# Side-chain swaps in a minibinder against a DNA repair methyltransferase

The binder covered a patch of helices and loops on a bacterial methylated-DNA--protein-cysteine methyltransferase, where exposed backbone and hydrophobic side chains lay among charged ones. The 63-residue minibinder met this surface with an N-terminal loop and two helices. All structures and binding effects here came from computed models, not measurements.

Target sequence: MKFAYYKTDFDPDKTFIEIGYEKDFIKSIKLLDGISHKDEKSKISDKCFKELEEYFKGKRKKFTVKFKAHGTEFQEKCWKELLKIPYGQTKTYGQIAEEIKNPKAARAVGNANNKNPLWIIIPCHRVLGKNGSLTGYAGGLKIKEKLLKLEKENL

Starting binder: DDVPFEEERTREERIKDLFELLAEMFYDLEEVFKKNPGGDLEEEAMEVIEDYEEVFEDVIKKL

In silico complex, binder last:
Amino acid sequence: MKFAYYKTDFDPDKTFIEIGYEKDFIKSIKLLDGISHKDEKSKISDKCFKELEEYFKGKRKKFTVKFKAHGTEFQEKCWKELLKIPYGQTKTYGQIAEEIKNPKAARAVGNANNKNPLWIIIPCHRVLGKNGSLTGYAGGLKIKEKLLKLEKENL
Amino acid sequence: DDVPFEEERTREERIKDLFELLAEMFYDLEEVFKKNPGGDLEEEAMEVIEDYEEVFEDVIKKL
């Protein structure tokens, strides 16, 4: 797997976007405070970053870059359902649990949501706790709130 | 076709998934027990177990 790094001003502390890819597939997207791998920008990582820039500007609502998300079968079921949540909309952990036919598994869904390998492309920020709370987001509640505000403002 | 998710899993992969799910449940249970006494620890622990129960059954059923 190869990695590429791009600067971003989306967050004051985490100023790098790390894009992990293999062949023609994006495998990971992370917001980080530093670089830990060799920077190997390529055509596919540049395309991914360009689509992310368009998203941050409110110009892109859907991604076209090819990706693969690898995890447990349960994690991948959750991520498949997350991908169905439209831009500017939200669901609860409980609603996702119901859609994957494990209606009691809201906590397990939250854990799967936090293990999302593809920041933004798999829209884990669009999942809320009970009563619309911003709980359970691995990237931090401030980042989640900012992403939701961005989408609401560009409907 | 280039699908973004695994379409089929081996028995070996399902066993690995089961161990990962067990580790997640045990982590969540440990967090319940780390809380100060003052809540209903038994009720909270049972909620964690019930949350994962159907997920375990689904994995075991496919083994």

Every swap was made in the binder, and each trial was compared with the reference, the best design up to that point.

## Trial 1: R9K/V55P

Loop residue R9 hydrogen-bonded to the target's G71 backbone, lay against T72 and E73, and formed a salt bridge with E76. V55, in helix 2, rested on target F74. The pair gave a large predicted loss, with no reliable placement of the binder. Lysine offers fewer hydrogen bonds than arginine and proline disrupts helices, so either could have been responsible.

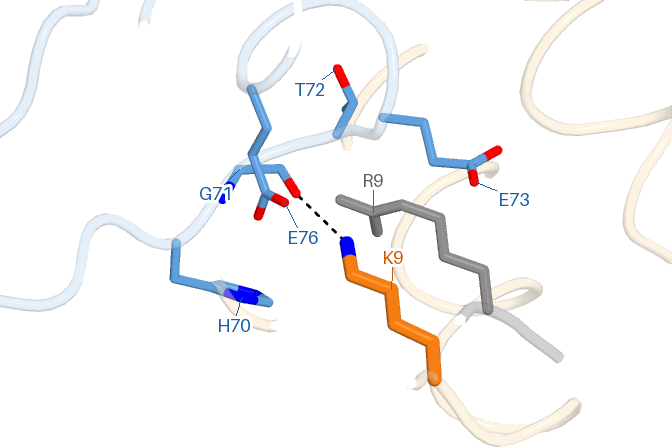
R9K beside target G71, E73 and E76, with the old side chain gray, the new one orange and target residues blue. The close-ups each come from a single predicted structure, whose polar contacts are dashed; the discussion ignores those that don't recur across predictions.

## Trial 2: V3E/P4I

In the loop, V3 grazed target K68, while P4 leaned on F67 and made a backbone-to-backbone hydrogen bond with A69. Predicted binding was essentially unchanged, and the reference stayed. I4 kept both contacts, and E3 only brushed target F25 and K68. A main-chain bond can plausibly survive a change of side chain.

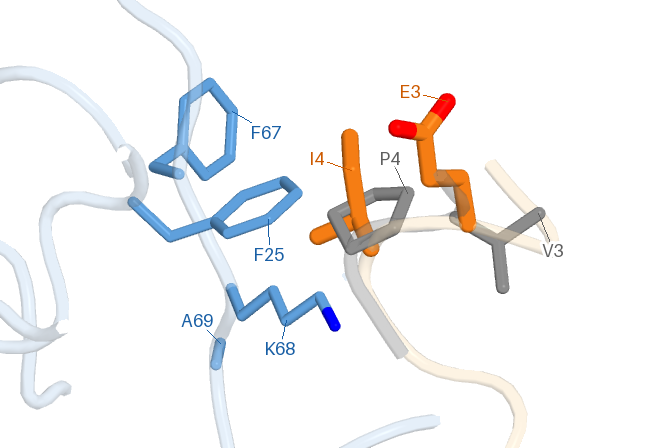
V3E/P4I with target F25, F67, K68 and A69.

## Trial 3: E20N/D51M

E20, in helix 1, touched target T72 and hydrogen-bonded to Q75. D51, in helix 2, bonded to the target backbone from A106 to A108. Predicted binding was sharply reduced, and the pose became uncertain. Methionine cannot readily replace those bonds, though the shorter asparagine may also have contributed.

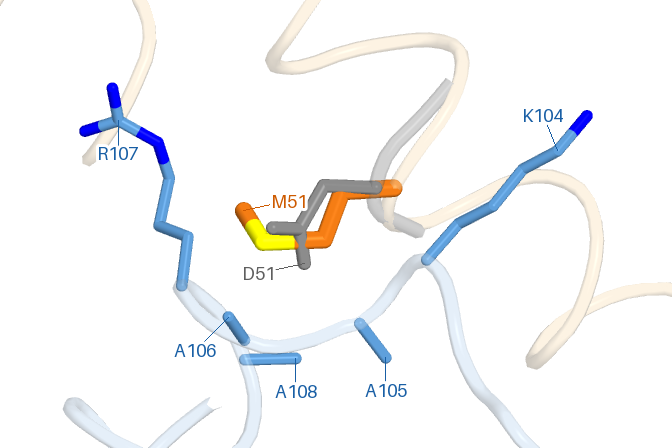
D51M overlaid on the reference pose near target K104 to A108.

## Trial 4: D51S/V55P

These swaps replaced the aspartate at the target's A106–A108 backbone and the valine against F74. The variant was expected to be a weaker binder. No dependable pose emerged, and a proline within helix 2 was again a suspect.

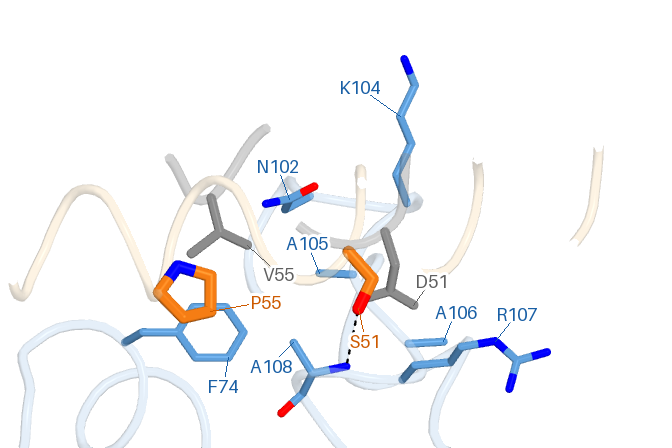
D51S/V55P with target F74, N102 and K104 to A108.

## Trial 5: F5I/R14K

Loop residue F5 nestled among target A69, E76, W79, K80 and L83, and R14 in helix 1 formed a salt bridge with E73. The result was a large predicted loss. The model gave no trustworthy arrangement, but isoleucine may have filled the ring's pocket poorly.

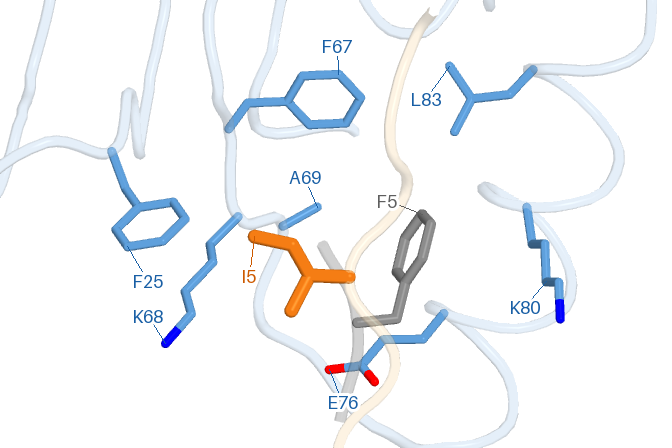
F5I among target A69, E76, K80 and L83.

## Trial 6: F5T

Here only the ring beside target W79 and L83 was replaced. This was expected to hurt binding, and the binder's position was left unresolved. Small, polar threonine probably could not supply the hydrophobic surface that phenylalanine buried.

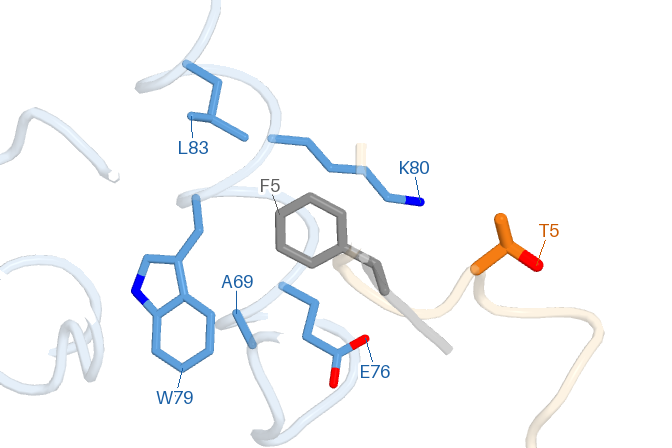
F5T overlaid on the reference pose with target A69, E76, W79, K80 and L83.

## Trial 7: R9K/D28N

Alongside R9, which linked target G71 and E76, this trial changed D28 in helix 1, which touched target R107 and hydrogen-bonded to N111. Predicted binding was reduced, with no settled pose. Losing either the arginine's bonds or a negative charge near R107 could explain it.

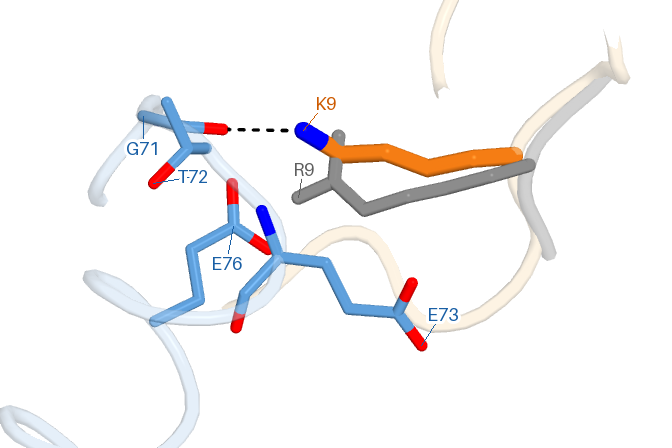
R9K with target G71, T72, E73 and E76.

## Trial 8: R9K/K62W

R9 bridged to target E76, and K62 in helix 2 paired with E73 while sitting near the like-charged K77. A large predicted loss followed. The complex could not be modelled convincingly, perhaps because both salt bridges to this acidic patch were disturbed.

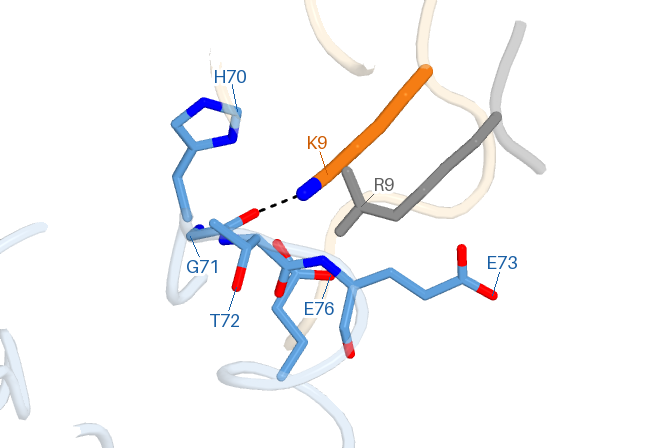
R9K near target H70 to E73 and E76.

## Trial 9: R9A/E20L

Both original residues touched target T72, with R9 also bonding to G71 and E76, and E20 to Q75. The swaps were expected to hurt badly, and the docking was unreliable. Neither new side chain can form hydrogen bonds, but their effects could not be separated.

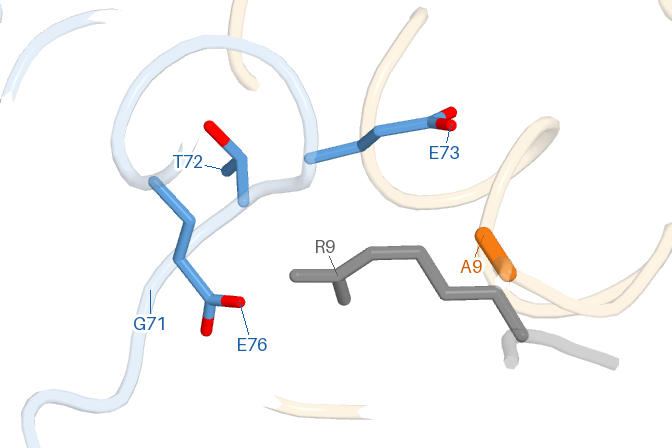
R9A beside target G71, T72, E73 and E76.

## Trial 10: D51S

The aspartate that lay against target A105 and R107 and bonded to the A106–A108 backbone was now changed alone. Predicted binding improved, and this became the reference. S51 hydrogen-bonded to the backbone of target A105, R107 and A108. Binder D28 and E44 gained salt bridges to R107, and L21 reached target F74.

A small, neutral hydroxyl probably fitted this stretch of backbone more easily than a carboxylate. The result also pointed to V55P as the liability in trial 4.

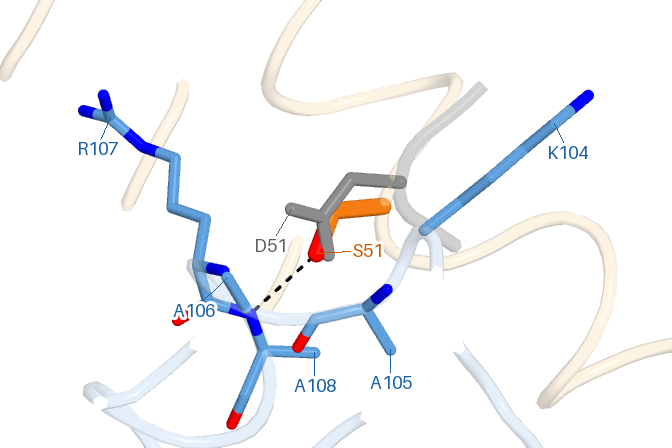
D51S against target K104 to A108.

## Trial 11: F5K/E6M

F5 occupied the target's W79/L83 pocket, and its neighbor E6 made a hydrogen bond to target E76 involving backbone. The outcome was a predicted loss. M6 touched target E73 and K77, but K5 found no lasting partner, consistent with a pocket that prefers a hydrophobic ring.

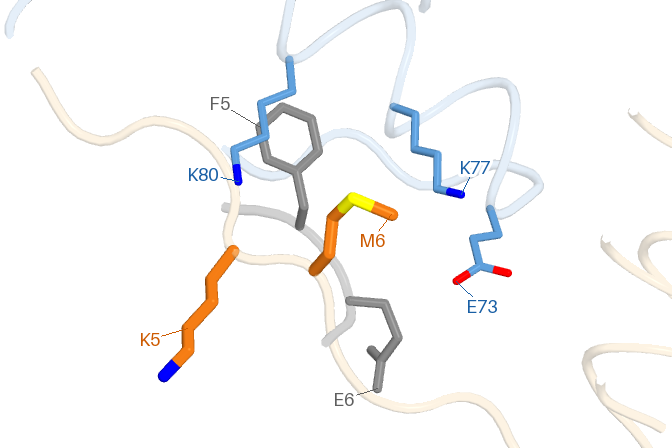
F5K/E6M with the binders superposed, near target E73, K77 and K80.

## Trial 12: E6K/E54Q

E6 had its backbone-mediated bond to target E76, while E54 in helix 2 only skimmed N102, P103 and K104. Together the swaps gave a predicted gain and were carried forward. K6 kept the bond, Q54 settled against target N102, and binder E44 fitted against R107, although D58 lost its bond to N102. Making a very acidic binder more positive near target E76 may have helped, but neither swap was isolated.

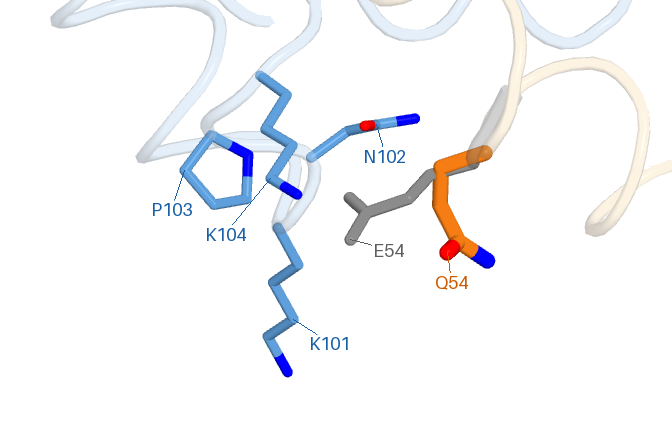
E54Q beside target K101 to K104.

## Trial 13: F5Q/E20S

F5 filled its pocket, and E20 rested on target T72. This variant was expected to be a weaker binder. Q5 only grazed target K80, and S20 hardly reached T72. Binder P4 and K6 also lost their holds on target F67, A69 and E76, suggesting that the ring had anchored the surrounding loop.

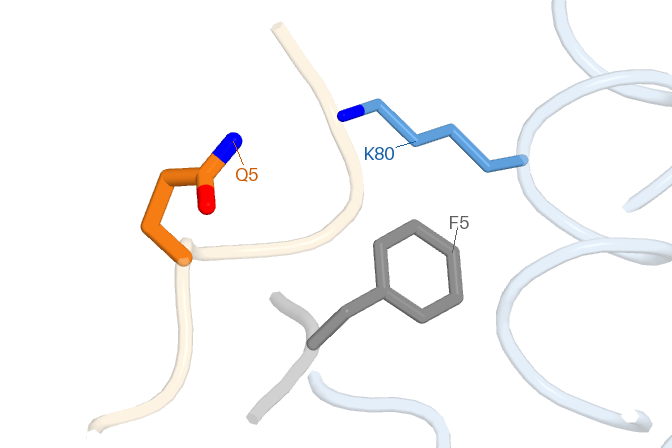
F5Q with the binders superposed, beside target K80.

## Trial 14: D2L/Y52L

Loop residue D2 formed a salt bridge with target K66. Y52, in helix 2, covered target A108 and hydrogen-bonded to N111. Predicted binding was greatly reduced. L2 still touched K66 but had no charge to pair with it, and L52 scarcely met A108. Binder E24 traded target Q75 for N111, and L21 left F74. Either lost polar contact could have mattered.

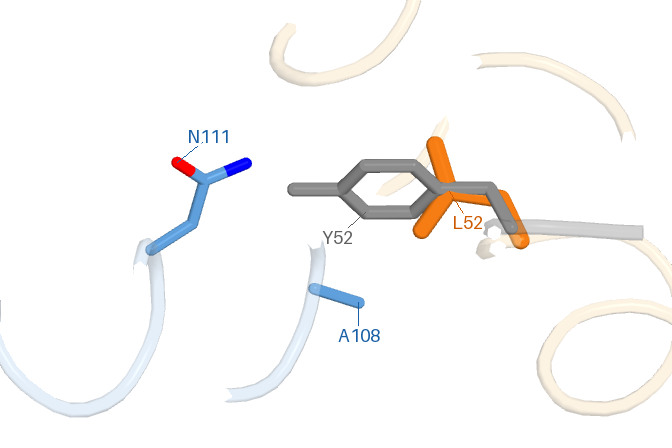
Y52L near target A108 and N111.

## Trial 15: L21K

L21, in helix 1, lay against target F74. Lysine there brought a large predicted loss. K21 still touched F74 and added a hydrogen bond to target T72, but the binder's E24–Q75 bond and D28–R107 salt bridge to the target disappeared. Accommodating a charge beside the aromatic ring probably shifted the helix.

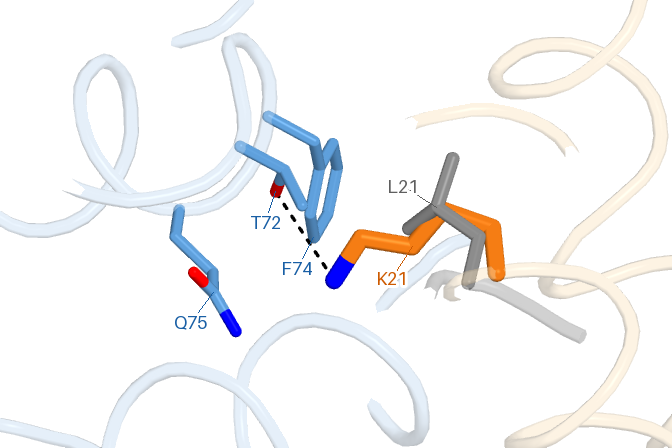
L21K with target T72, F74 and Q75.

## Trial 16: V55T

V55 also rested on target F74, and threonine has nearly the same shape. The swap was expected to hurt. T55 kept that contact and bonded to target N102, and other polar contacts appeared, but binder L21 left F74 and E44 left R107. The new bonds apparently did not repay the disturbed hydrophobic packing.

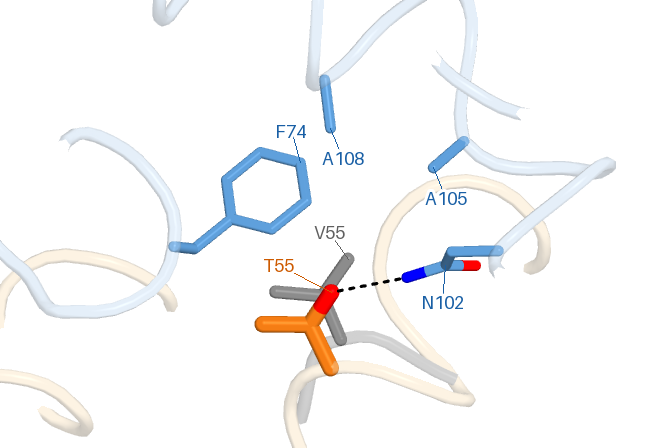
V55T among target F74, N102, A105 and A108.

## Trial 17: E24D/Y52P

E24, in helix 1, hydrogen-bonded to target Q75, and Y52 contacted A108 and N111. The predicted loss was large. D24 turned to target N111 and K115, while P52 made no persistent contact, and binder L21 and D28 lost interactions with target F74 and R107. Proline may have distorted helix 2 besides removing the ring, although the shortened acid could share the blame.

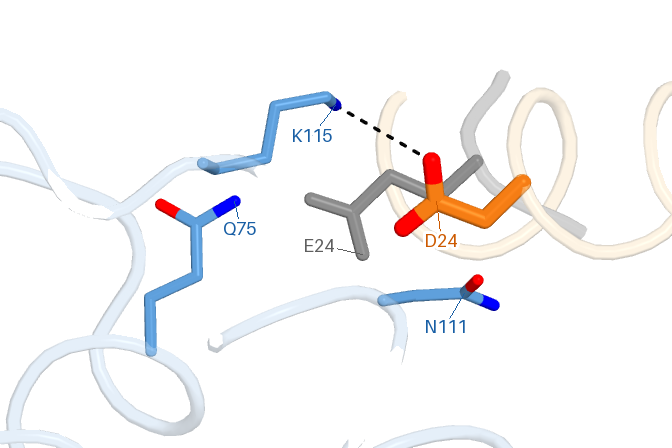
E24D with target Q75, N111 and K115.

## Trial 18: V3E/R14Y

V3 made only glancing contact with target K68, and R14 formed a salt bridge with E73. Predicted binding improved, and both swaps were kept. E3 made a hydrogen bond to K68 involving backbone, while Y14 both lay against E73 and hydrogen-bonded to it. Binder K62 was no longer close to target K77. Tyrosine may have offered a broader contact than arginine, but V3E's neutral showing in trial 2 came in a different background, so the credit remained shared.

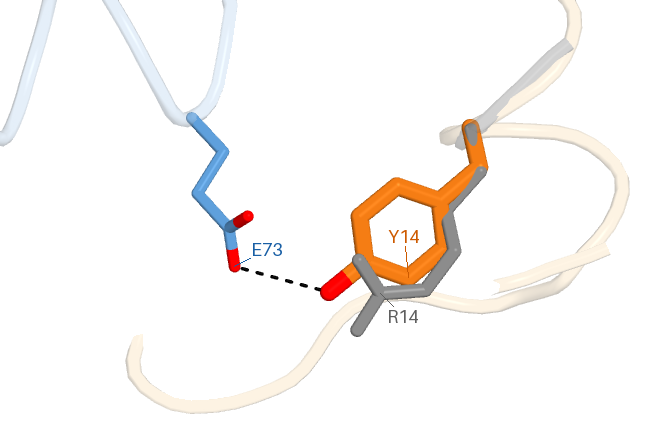
R14Y beside target E73.

## The final design

The best design carried V3E/E6K/R14Y/D51S/E54Q. It was expected to be a much stronger binder than the start, and its interface was modelled with confidence.

Final binder: DDEPFKEERTREEYIKDLFELLAEMFYDLEEVFKKNPGGDLEEEAMEVIESYEQVFEDVIKKL

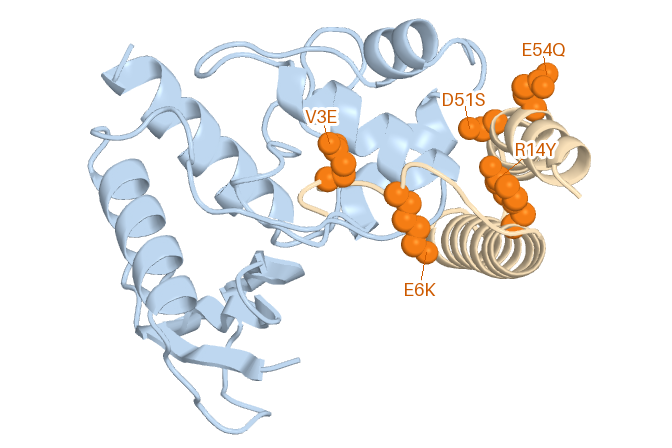
The final complex, with the target pale blue, the binder pale orange and side chains differing from the start as orange spheres.

## What this target wants

The predictions favored hydrophobic side chains at two sites: phenylalanine at binder position 5 in the target's W79/L83 pocket, and L21 and V55 against target F74. A single polar swap at any of the three reduced predicted binding, even when it added hydrogen bonds. At binder position 51, the models preferred a small, neutral serine against the target's A105–A108 backbone.

Around these sites, they favored binder acids at 28, 44 and 47 facing target R107, R9 spanning target G71 and E76, and Y52 reaching target A108 and N111. Every variant lacking R9 or Y52 fared worse, though always with a second swap present. Binder E3, K6, Y14 and Q54 were supported only in pairs. The changes to avoid, on these predictions, were proline in helix 2, loss of the ring at position 5, and polar groups on the side chains covering target F74.